# Recognizing the toxin MazF with a helical minibinder

A tyrosine sits in a loop of the toxin MazF from Synechococcales, offering an aromatic ring on a surface otherwise rich in arginine, lysine, serine and threonine. This surface is the target for a ranked series of variants of a 74-residue, three-helix minibinder. All structures and binding effects described here are inferred by computation, not measured.

Target sequence: MTRLALRRGTVVTVASPGAYSGRPRPALVVQADRWLQAHPSVTLCPLTSTLIDAPLVRIPVAPTPHNGLRKPSQLMVDKLFTVPIQAVGELVGQLELQPLHELDLALRGWLELH

Starting binder sequence: SVEEAIVGWYVDYFRRLVDRARRRGEDRRAVYEDRALDVVDDAVMDLLSATSLGPAELRAFGRRLARELEELIQ

Computed backbone of the complex, before any changes:
């Protein structure tokens, strides 16, 4: 069920890697759609409301009803992680195209892709 | 140490949140309840990224940091 609704750019909740609190945290699906159908894991980019001035590795995301975020947040480009698909909790929204494009550019820089 | 640098940064960050709330006459306990666990989770993520510590050590770090943040609102 969660698998059928996921696509690249979906905002989900997930237990973060090494989580202290165990609370679900927001994260963005960055895995290509064709790999979300049956692949047993999902690659995510975490979101935080701890805002810092590091524009090469942090992409600002304003909260909207569409993306499901409640607070001004940043995507953490340098903290990509992969979990079993079953670790994904709720689907809370979809990231708007502009911040997703900014993330795409930042990921190319982070990973040295052309 | 990397651990001490991370603690220092996040304690300073949280202190600034508490100081702003104090200046505005806002409830400091509410700031702790709203923000502290997210701040600790972020600090643990940074420590995980920078070290080879296992889950038990990361949890102990998180507990210590949470206590320090709570002391800031006393």
């Amino acid at each position: 069920m969660t698998r059928l609704a996921l696509r690249r750019g979906t905002v989900v909740t997930v237990a973060s890697p090494g989580a202290y609190s165990g609370r679900p945290r927001p994260a963005l699906v960055v895995q290509a759609d064709r790999w979300l159908q049956a692949h047993p894991s999902v690659t995510l980019c975490p979101l935080t409301s701890t805002l810092i001035d590091a524009p090469l590795v942090r992409i600002p995301v304003a909260p909207t009803p569409h993306n499901g975020l409640r607070k001004p947040s940043q995507l953490m480009v340098d903290k990509l992680f992969t979990v079993p698909i079953q670790a994904v909790g709720e689907l809370v929204g979809q990231l708007e195209l502009q911040p997703l494009h900014e993330l795409d550019l930042a990921l190319r820089g982070w990973l040295e892709l052309h | 140490s990397v651990e001490e640098a991370i603690v220092g940064w996040y304690v300073d960050y949280f202190r600034r949140l508490v100081d702003r709330a104090r200046r505005r006459g806002e409830d400091r306990r509410a700031v702790y309840e709203d923000r502290a666990l997210d701040v600790v989770d972020d600090a643990v993520m940074d420590l995980l990224s920078a070290t080879s510590l296992g889950p038990a050590e990361l949890r102990a770090f998180g507990r210590r940091l949470a206590r320090e943040l709570e002391e800031l609102i006393q």

In the starting model, the binder's second helix lays Leu37 and Val40 against that tyrosine, Tyr20. Aspartates along the same helix pair with the target's Arg23, Arg25, Lys71 and Lys79, while the first helix meets the target's Thr50 and Ile52. Each round edits the best design so far and is judged against it.

## Round 1: R24E, E26R, D38Q and S49I

Together, R24E, E26R, D38Q and S49I are predicted to impair binding. Beforehand, binder Asp38 forms salt bridges with target Arg23 and Arg25, binder Ser49 rests on target Lys79, and binder positions 24 and 26 make no lasting contact. Glutamine removes the charge that complements the arginines, but the variant cannot be placed reliably and no single edit can be blamed. The starting design stays.

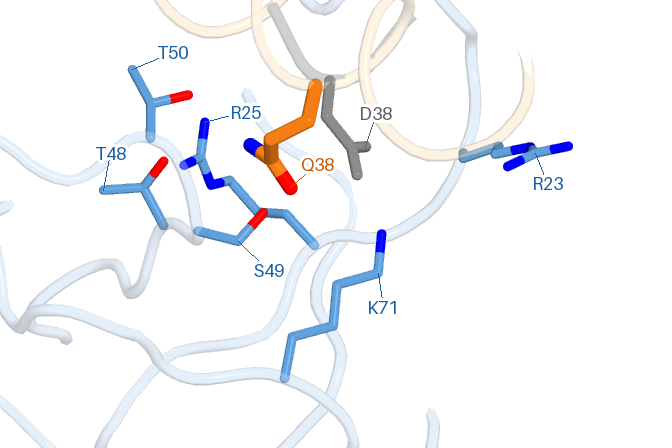
D38Q is shown near target Arg23 and Arg25, with the old side chain gray, the new one orange and target residues blue. Here and below, any dashes link polar atoms that lie close in one sampled model; the text follows the consensus of the predictions, so the two can differ.

## Round 2: V40I

The calculation favors V40I. On the binder's second helix, valine and isoleucine both lie against target Tyr20, although binder Arg63 loses its contact with that residue after the edit. Isoleucine keeps the branched, nonpolar character of valine and adds a carbon, which plausibly covers the ring more fully. The edit is carried forward.

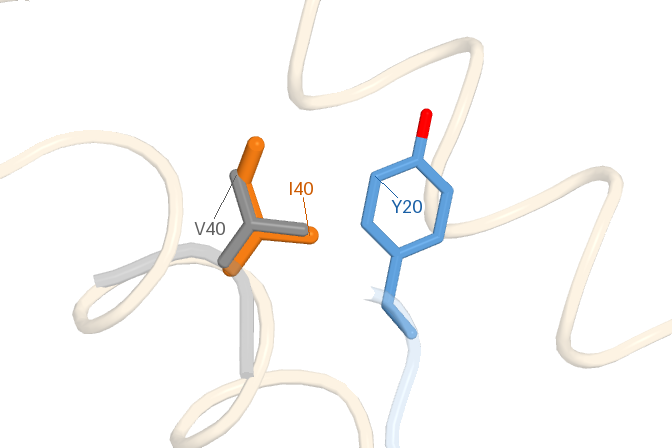
V40I is shown beside target Tyr20.

## Round 3: L37F, D38M, D41V and D46S

With L37F, D38M, D41V and D46S, predicted binding is far weaker, and the set is dropped. No dependable bound arrangement emerges. The replaced binder aspartates pair with target Arg23, Arg25 and Lys79, and Asp41 also hydrogen-bonds to the target's Tyr20 loop, where binder Leu37 rests. Stripping so much negative charge from the second helix is a likely cause, though the edits are not separated.

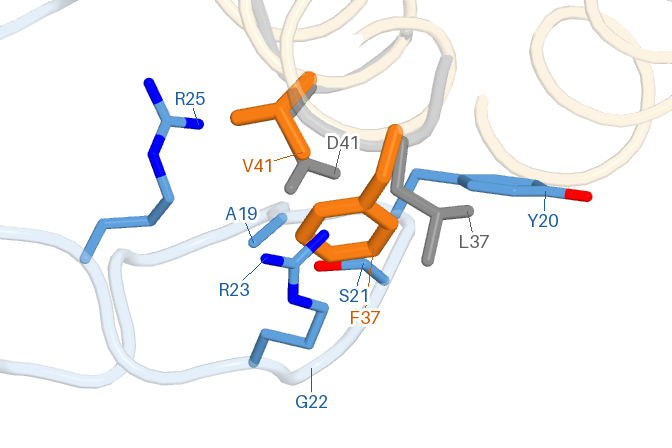
D41V and L37F are laid onto the earlier design's pose, near target Tyr20, Ser21, Arg23 and Arg25.

## Round 4: L48G

L48G ranks worse and is not kept in this round. Binder Leu48 only grazes target Pro17, and glycine makes no persistent contact. Elsewhere, hydrogen bonds rearrange around target Ser49 and Thr50, and binder Asp41 stops packing against target Ser21. Glycine's flexibility may make the second helix less stable, a cost that needs no direct contact with the target.

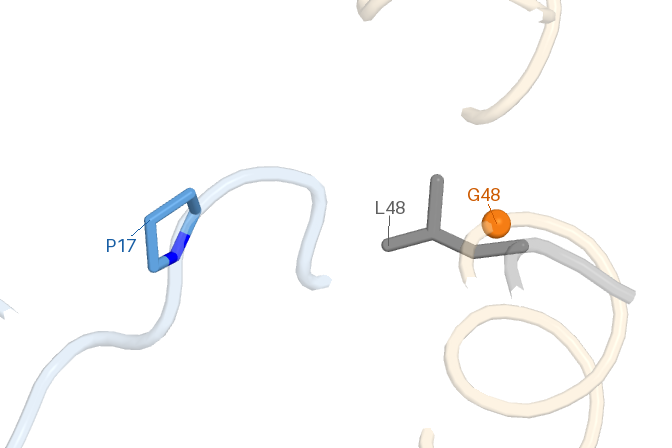
L48G is shown with target Pro17.

## Round 5: R59Y

R59Y is computed to be unfavorable. On the binder's third helix, Arg59 just brushes target Tyr20, whereas the new tyrosine packs against it, as does binder Arg63. Binder Asp34 and Asp38 also gain polar contacts with target Lys71. These gains do not explain the result, and they show that a busier interface need not rank higher. Arg59 stays.

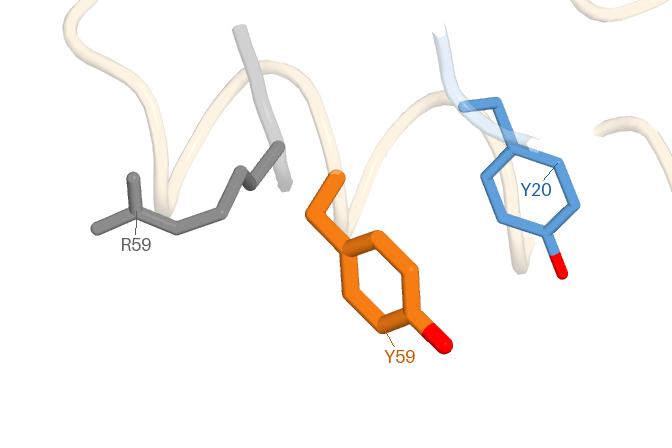
R59Y is shown next to target Tyr20.

## Round 6: W9F, R24E, L48G and S49I

The combination of W9F, R24E, L48G and S49I is predicted to improve binding, and all four edits are carried forward. On the first helix, Trp9 covers target Thr50 and Ile52, while the smaller Phe9 keeps only Ile52. Binder Tyr13 gains a hydrogen bond to the backbone of target Leu51, perhaps because the helix seats differently. Binder Ile49 offers more nonpolar surface than serine to the long side chain of target Lys79, and binder Glu24 and Gly48 make no stable contact.

Elsewhere, binder Arg35 no longer lies close to the like-charged target Lys71, and binder Asp41 loses its salt bridge to target Arg25. No edit can take the credit alone. L48G is disfavored by itself, so its companions may offset or remove its cost.

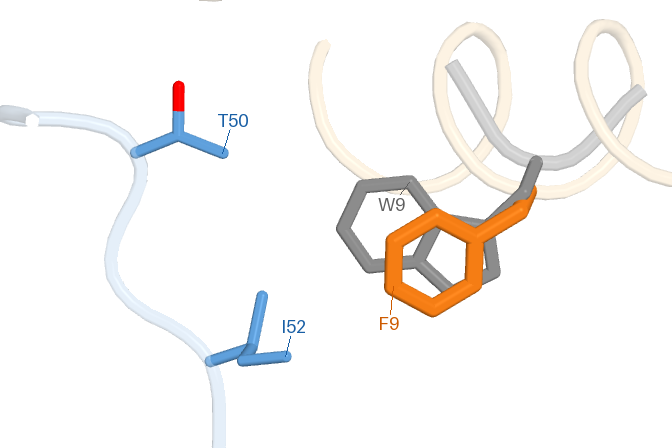
W9F is shown with target Thr50 and Ile52.

## Round 7: D38S, I40Y, D42F and R59K

A variant bearing D38S, I40Y, D42F and R59K ranks far worse and is set aside. Its position on the target is uncertain. Before the edits, binder Asp42 pairs with target Arg25 and hydrogen-bonds to target Thr48 and Thr50, none of which phenylalanine's side chain can reproduce. That mismatch may matter, but the binder also loses the charge of Asp38 and changes at positions 40 and 59, both near target Tyr20.

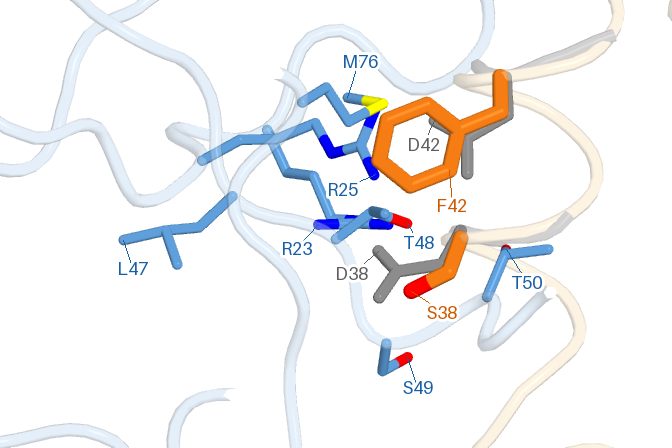
D42F and D38S are laid onto the earlier design's pose, among target Arg23, Arg25, Thr48 and Thr50.

## Round 8: L37V, D38A, D42Y and A66L

L37V, D38A, D42Y and A66L are strongly disfavored by the calculation, and none is kept. Again there is no trustworthy model of the complex. Binder Leu37 and Ala66 start near target Tyr20, the latter only just in reach. As in the previous round, Asp38 and Asp42 disappear together and a ring occupies position 42, suggesting that the polar patch around target Arg25 is left poorly matched.

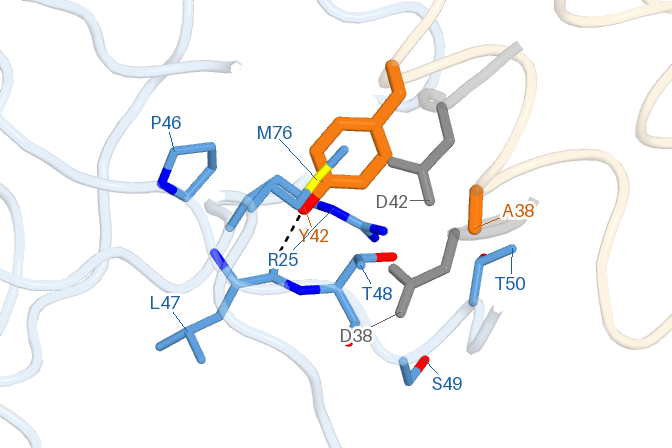
D42Y and D38A are shown with target Arg25, Thr48, Ser49 and Thr50.

## Round 9: D38S

Alone, D38S leaves predicted binding about the same. Serine gives up the salt bridges to target Arg23 and Arg25 but hydrogen-bonds to target Thr48, Ser49 and Thr50, apparently a fair exchange. This edit by itself therefore does not account for the large decline in round 7. The best design so far retains Asp38.

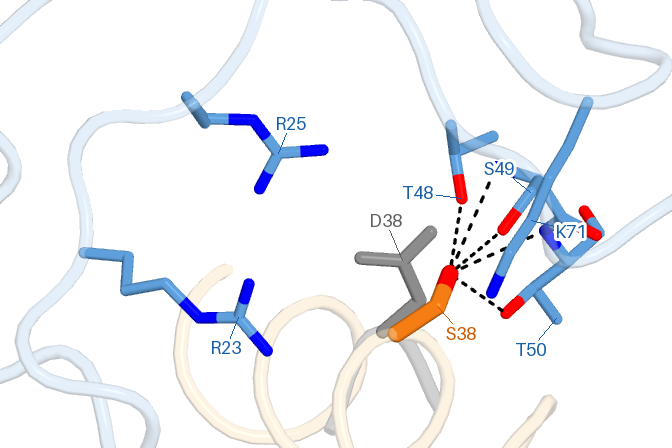
D38S is shown among target Arg23, Arg25, Thr48, Ser49 and Thr50.

## Round 10: V44N

V44N is computed to be roughly neutral and is not adopted. Val44, on the binder's second helix, skims target Gly18 and Tyr20, and asparagine makes only glancing contact with Tyr20. With so little surface engaged, a polar replacement probably has little to disturb.

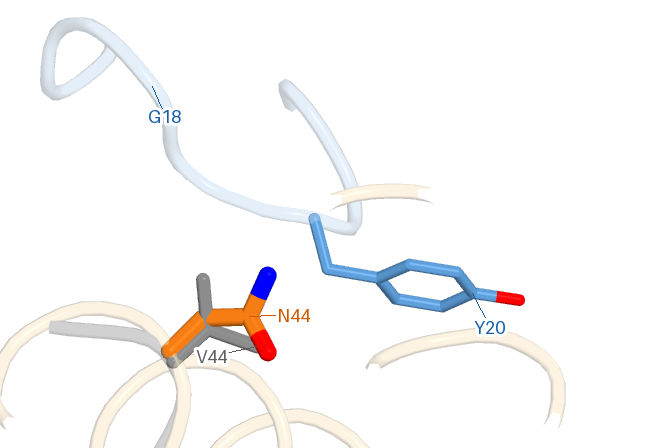
V44N is shown near target Gly18 and Tyr20.

## Round 11: R35N

With R35N, predicted binding is stronger, and the edit joins the best design so far. Arg35, on the binder's second helix, hydrogen-bonds to the backbone of target Ser49, a residue that asparagine hardly reaches. Binder Val44 replaces Arg63 against target Tyr20, and binder Asp34 loses its salt bridge to target Lys71. The contacts offer no clear explanation, but removing a positive charge may suit this basic surface.

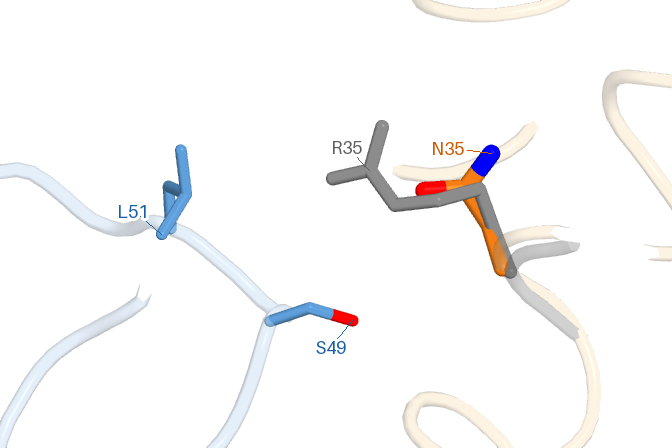
R35N is shown with target Ser49 and Leu51.

## Round 12: D41Y

D41Y is predicted to impair binding severely. Binder Asp41 hydrogen-bonds to the backbone of target Tyr20 and Ser21 and to the Ser21 hydroxyl, and it pairs with target Arg23. Tyrosine lies against target Ala19, Ser21 and Arg25 and finds hydrogen bonds of its own, but the original backbone bonds vanish, along with the salt bridges from Asp41 and Asp38 to Arg23. A compact carboxylate, well suited to accepting bonds from backbone amides, seems to fit this loop in a way that a bulky ring cannot. Asp41 stays.

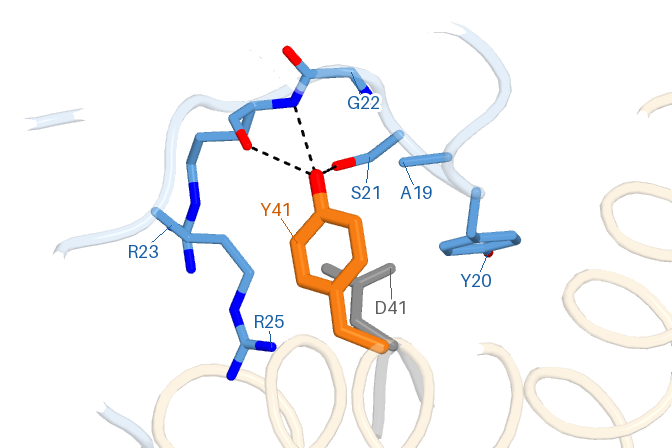
D41Y is shown with target Ala19, Tyr20, Ser21, Arg23 and Arg25.

## Round 13: Y13H, L37Y, D42S and A66W

Combining Y13H, L37Y, D42S and A66W makes predicted binding much weaker, so the edits are discarded. The variant has no well-defined placement. It alters binder Tyr13, which holds the target's Ser49 to Leu51 stretch, and adds bulk at positions 37 and 66 near the target's Tyr20 loop. Loss of Asp42, a partner of target Arg25, is shared with rounds 7 and 8, which makes it a suspect without proving the case.

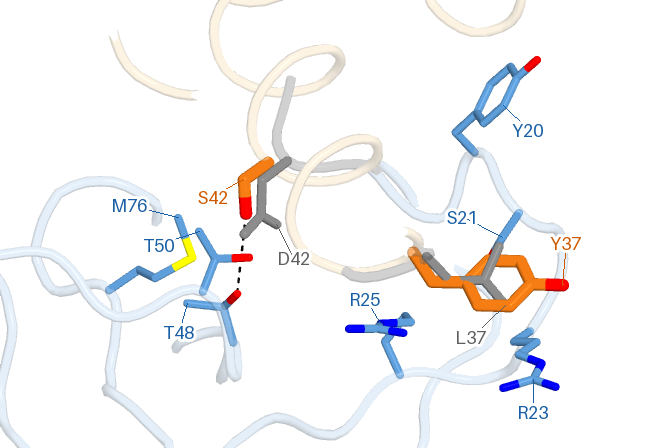
D42S and L37Y are shown with target Tyr20, Arg23, Arg25, Thr48 and Thr50.

## Round 14: L37E

L37E ranks about level with the best design so far, which keeps its leucine. Binder Leu37 rests against target Ser21 and Arg23, while glutamate keeps the Ser21 contact and forms a salt bridge with Arg23. Binder Asp38 and Asp41 lose their own bridges to that arginine, and Asp41 turns to target Arg25. The added acid appears mainly to redistribute charge pairing.

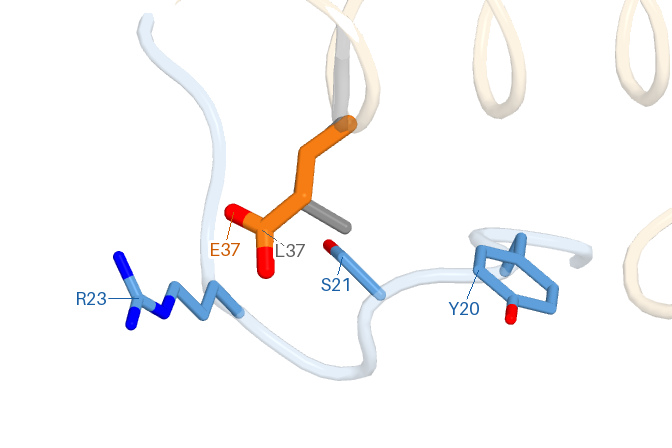
L37E is shown beside target Tyr20, Ser21 and Arg23.

## Round 15: L37F

The calculation neither favors nor disfavors L37F, and it is not carried forward. Phenylalanine covers target Ser21 and Arg23 as leucine does. Binder Asp38 and Asp41 lose their salt bridges to Arg23, while Asp41 gains packing against target Ser21 and Arg25. There seems to be room for a ring here, with no net reward.

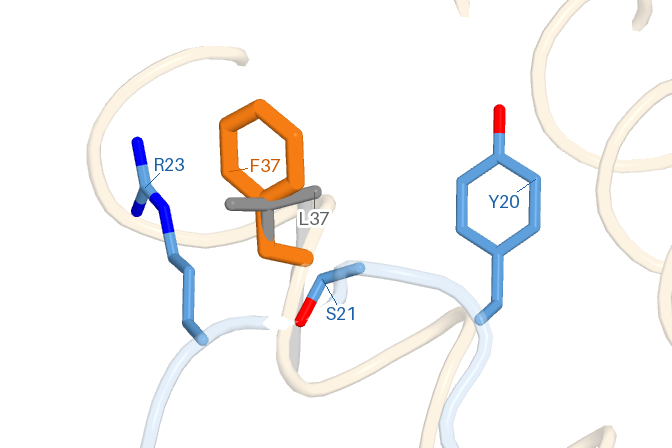
L37F is shown with target Tyr20, Ser21 and Arg23.

## Round 16: E4S, V18L, L37E and V44A

Predicted binding is essentially unchanged by E4S, V18L, L37E and V44A, and none is retained. Positions 4 and 18 on the first helix have no regular contact with the target before or after. Binder Glu37 again takes over target Arg23 from Asp38 and Asp41, and binder Ala44 trades valine's packing on target Tyr20 for a faint touch of Ala19. The result agrees with the earlier tolerance at positions 37 and 44.

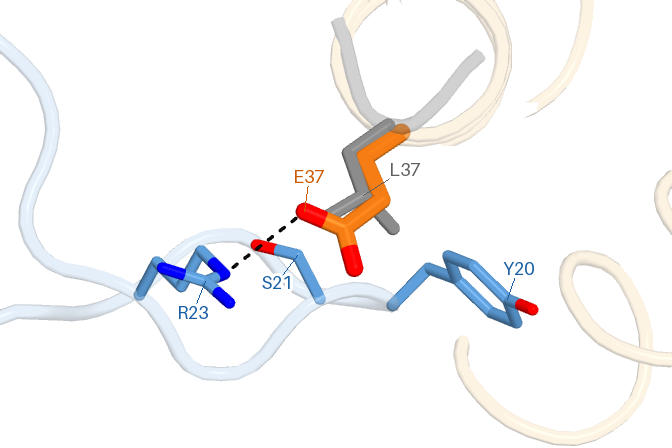
The L37E edit of this variant is shown near target Tyr20, Ser21 and Arg23.

## Round 17: L37M, I40Q, M45W and R63E

L37M, I40Q, M45W and R63E are computed to be highly unfavorable together and are left behind. Binder Met37 still meets target Arg23, but positions 40 and 63 lose touch with target Tyr20. Binder Trp45 spreads over target Pro46, Lys79 and Phe81, where methionine meets only Lys79, and binder Ile49 loses its hold on that lysine. Uncovering Tyr20 and crowding the Lys79 region are both plausible causes, and this round cannot distinguish them.

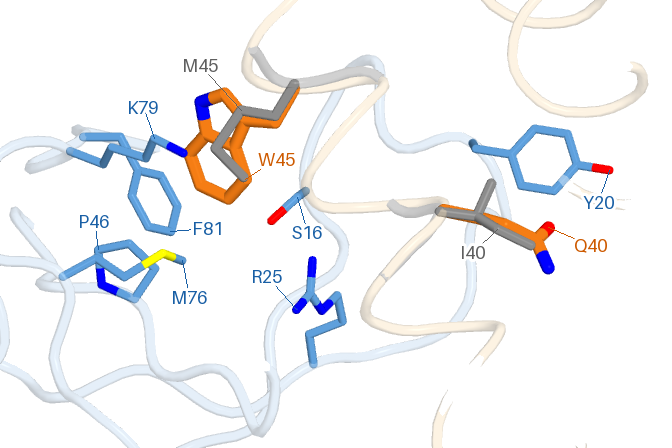
M45W and I40Q are shown with target Tyr20, Pro46, Lys79 and Phe81.

## Round 18: Y13N

Y13N makes little difference to predicted binding. Tyr13, on the binder's first helix, lies against target Thr50 and Leu51 and hydrogen-bonds to the backbone of target Ser49 and Leu51. Asparagine keeps only the bond to Leu51. A new backbone hydrogen bond from binder Val39 to target Thr50, and the return of binder Arg63 to target Tyr20, may compensate. Tyr13 stays.

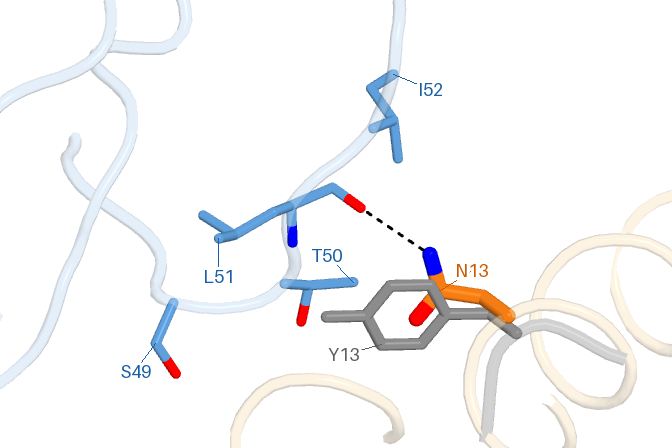
Y13N is shown along target Ser49, Thr50, Leu51 and Ile52.

## The resulting design

The best design overall comes from round 11 and carries W9F, R24E, R35N, V40I, L48G and S49I. It ranks far better than the start, and its interface is predicted with confidence.

Final binder sequence: SVEEAIVGFYVDYFRRLVDRARREGEDRRAVYEDNALDVIDDAVMDLGIATSLGPAELRAFGRRLARELEELIQ

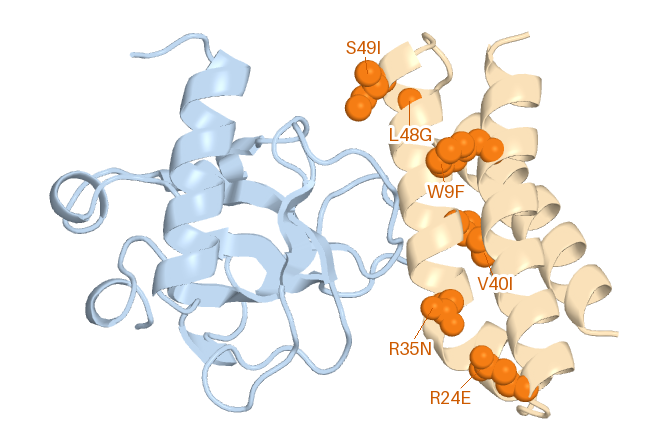
The whole final complex is shown with the target pale blue, the binder pale orange and the side chains that differ from the start as orange spheres.

## What this target wants from a binder

The predictions favor an acidic helix laid across the target's basic surface. The clearest case is binder Asp41, whose small carboxylate engages the backbone of target Tyr20 and Ser21. Binder Asp42, facing target Arg25, Thr48 and Thr50, also appears important, although it is only ever replaced alongside other edits. Binder Asp46 pairs with target Lys79 but is never tested alone, while position 38 accepts either aspartate or a hydrogen-bonding serine. At position 35, neutral asparagine is preferred to arginine.

Around this polar center, the predictions favor nonpolar side chains of moderate size. Isoleucine is preferred to valine at binder position 40, against target Tyr20. The best design also places Phe9 against target Ile52, and Met45 and Ile49 against target Lys79, though their separate contributions are unknown. Binder positions 13, 37 and 44 tolerate the single replacements tried.

The calculations argue against a bulky ring at position 41, removing several interface aspartates at once, and combinations that give up Asp42 or Ile40. As lone edits, glycine at position 48 and tyrosine at position 59 are also disfavored.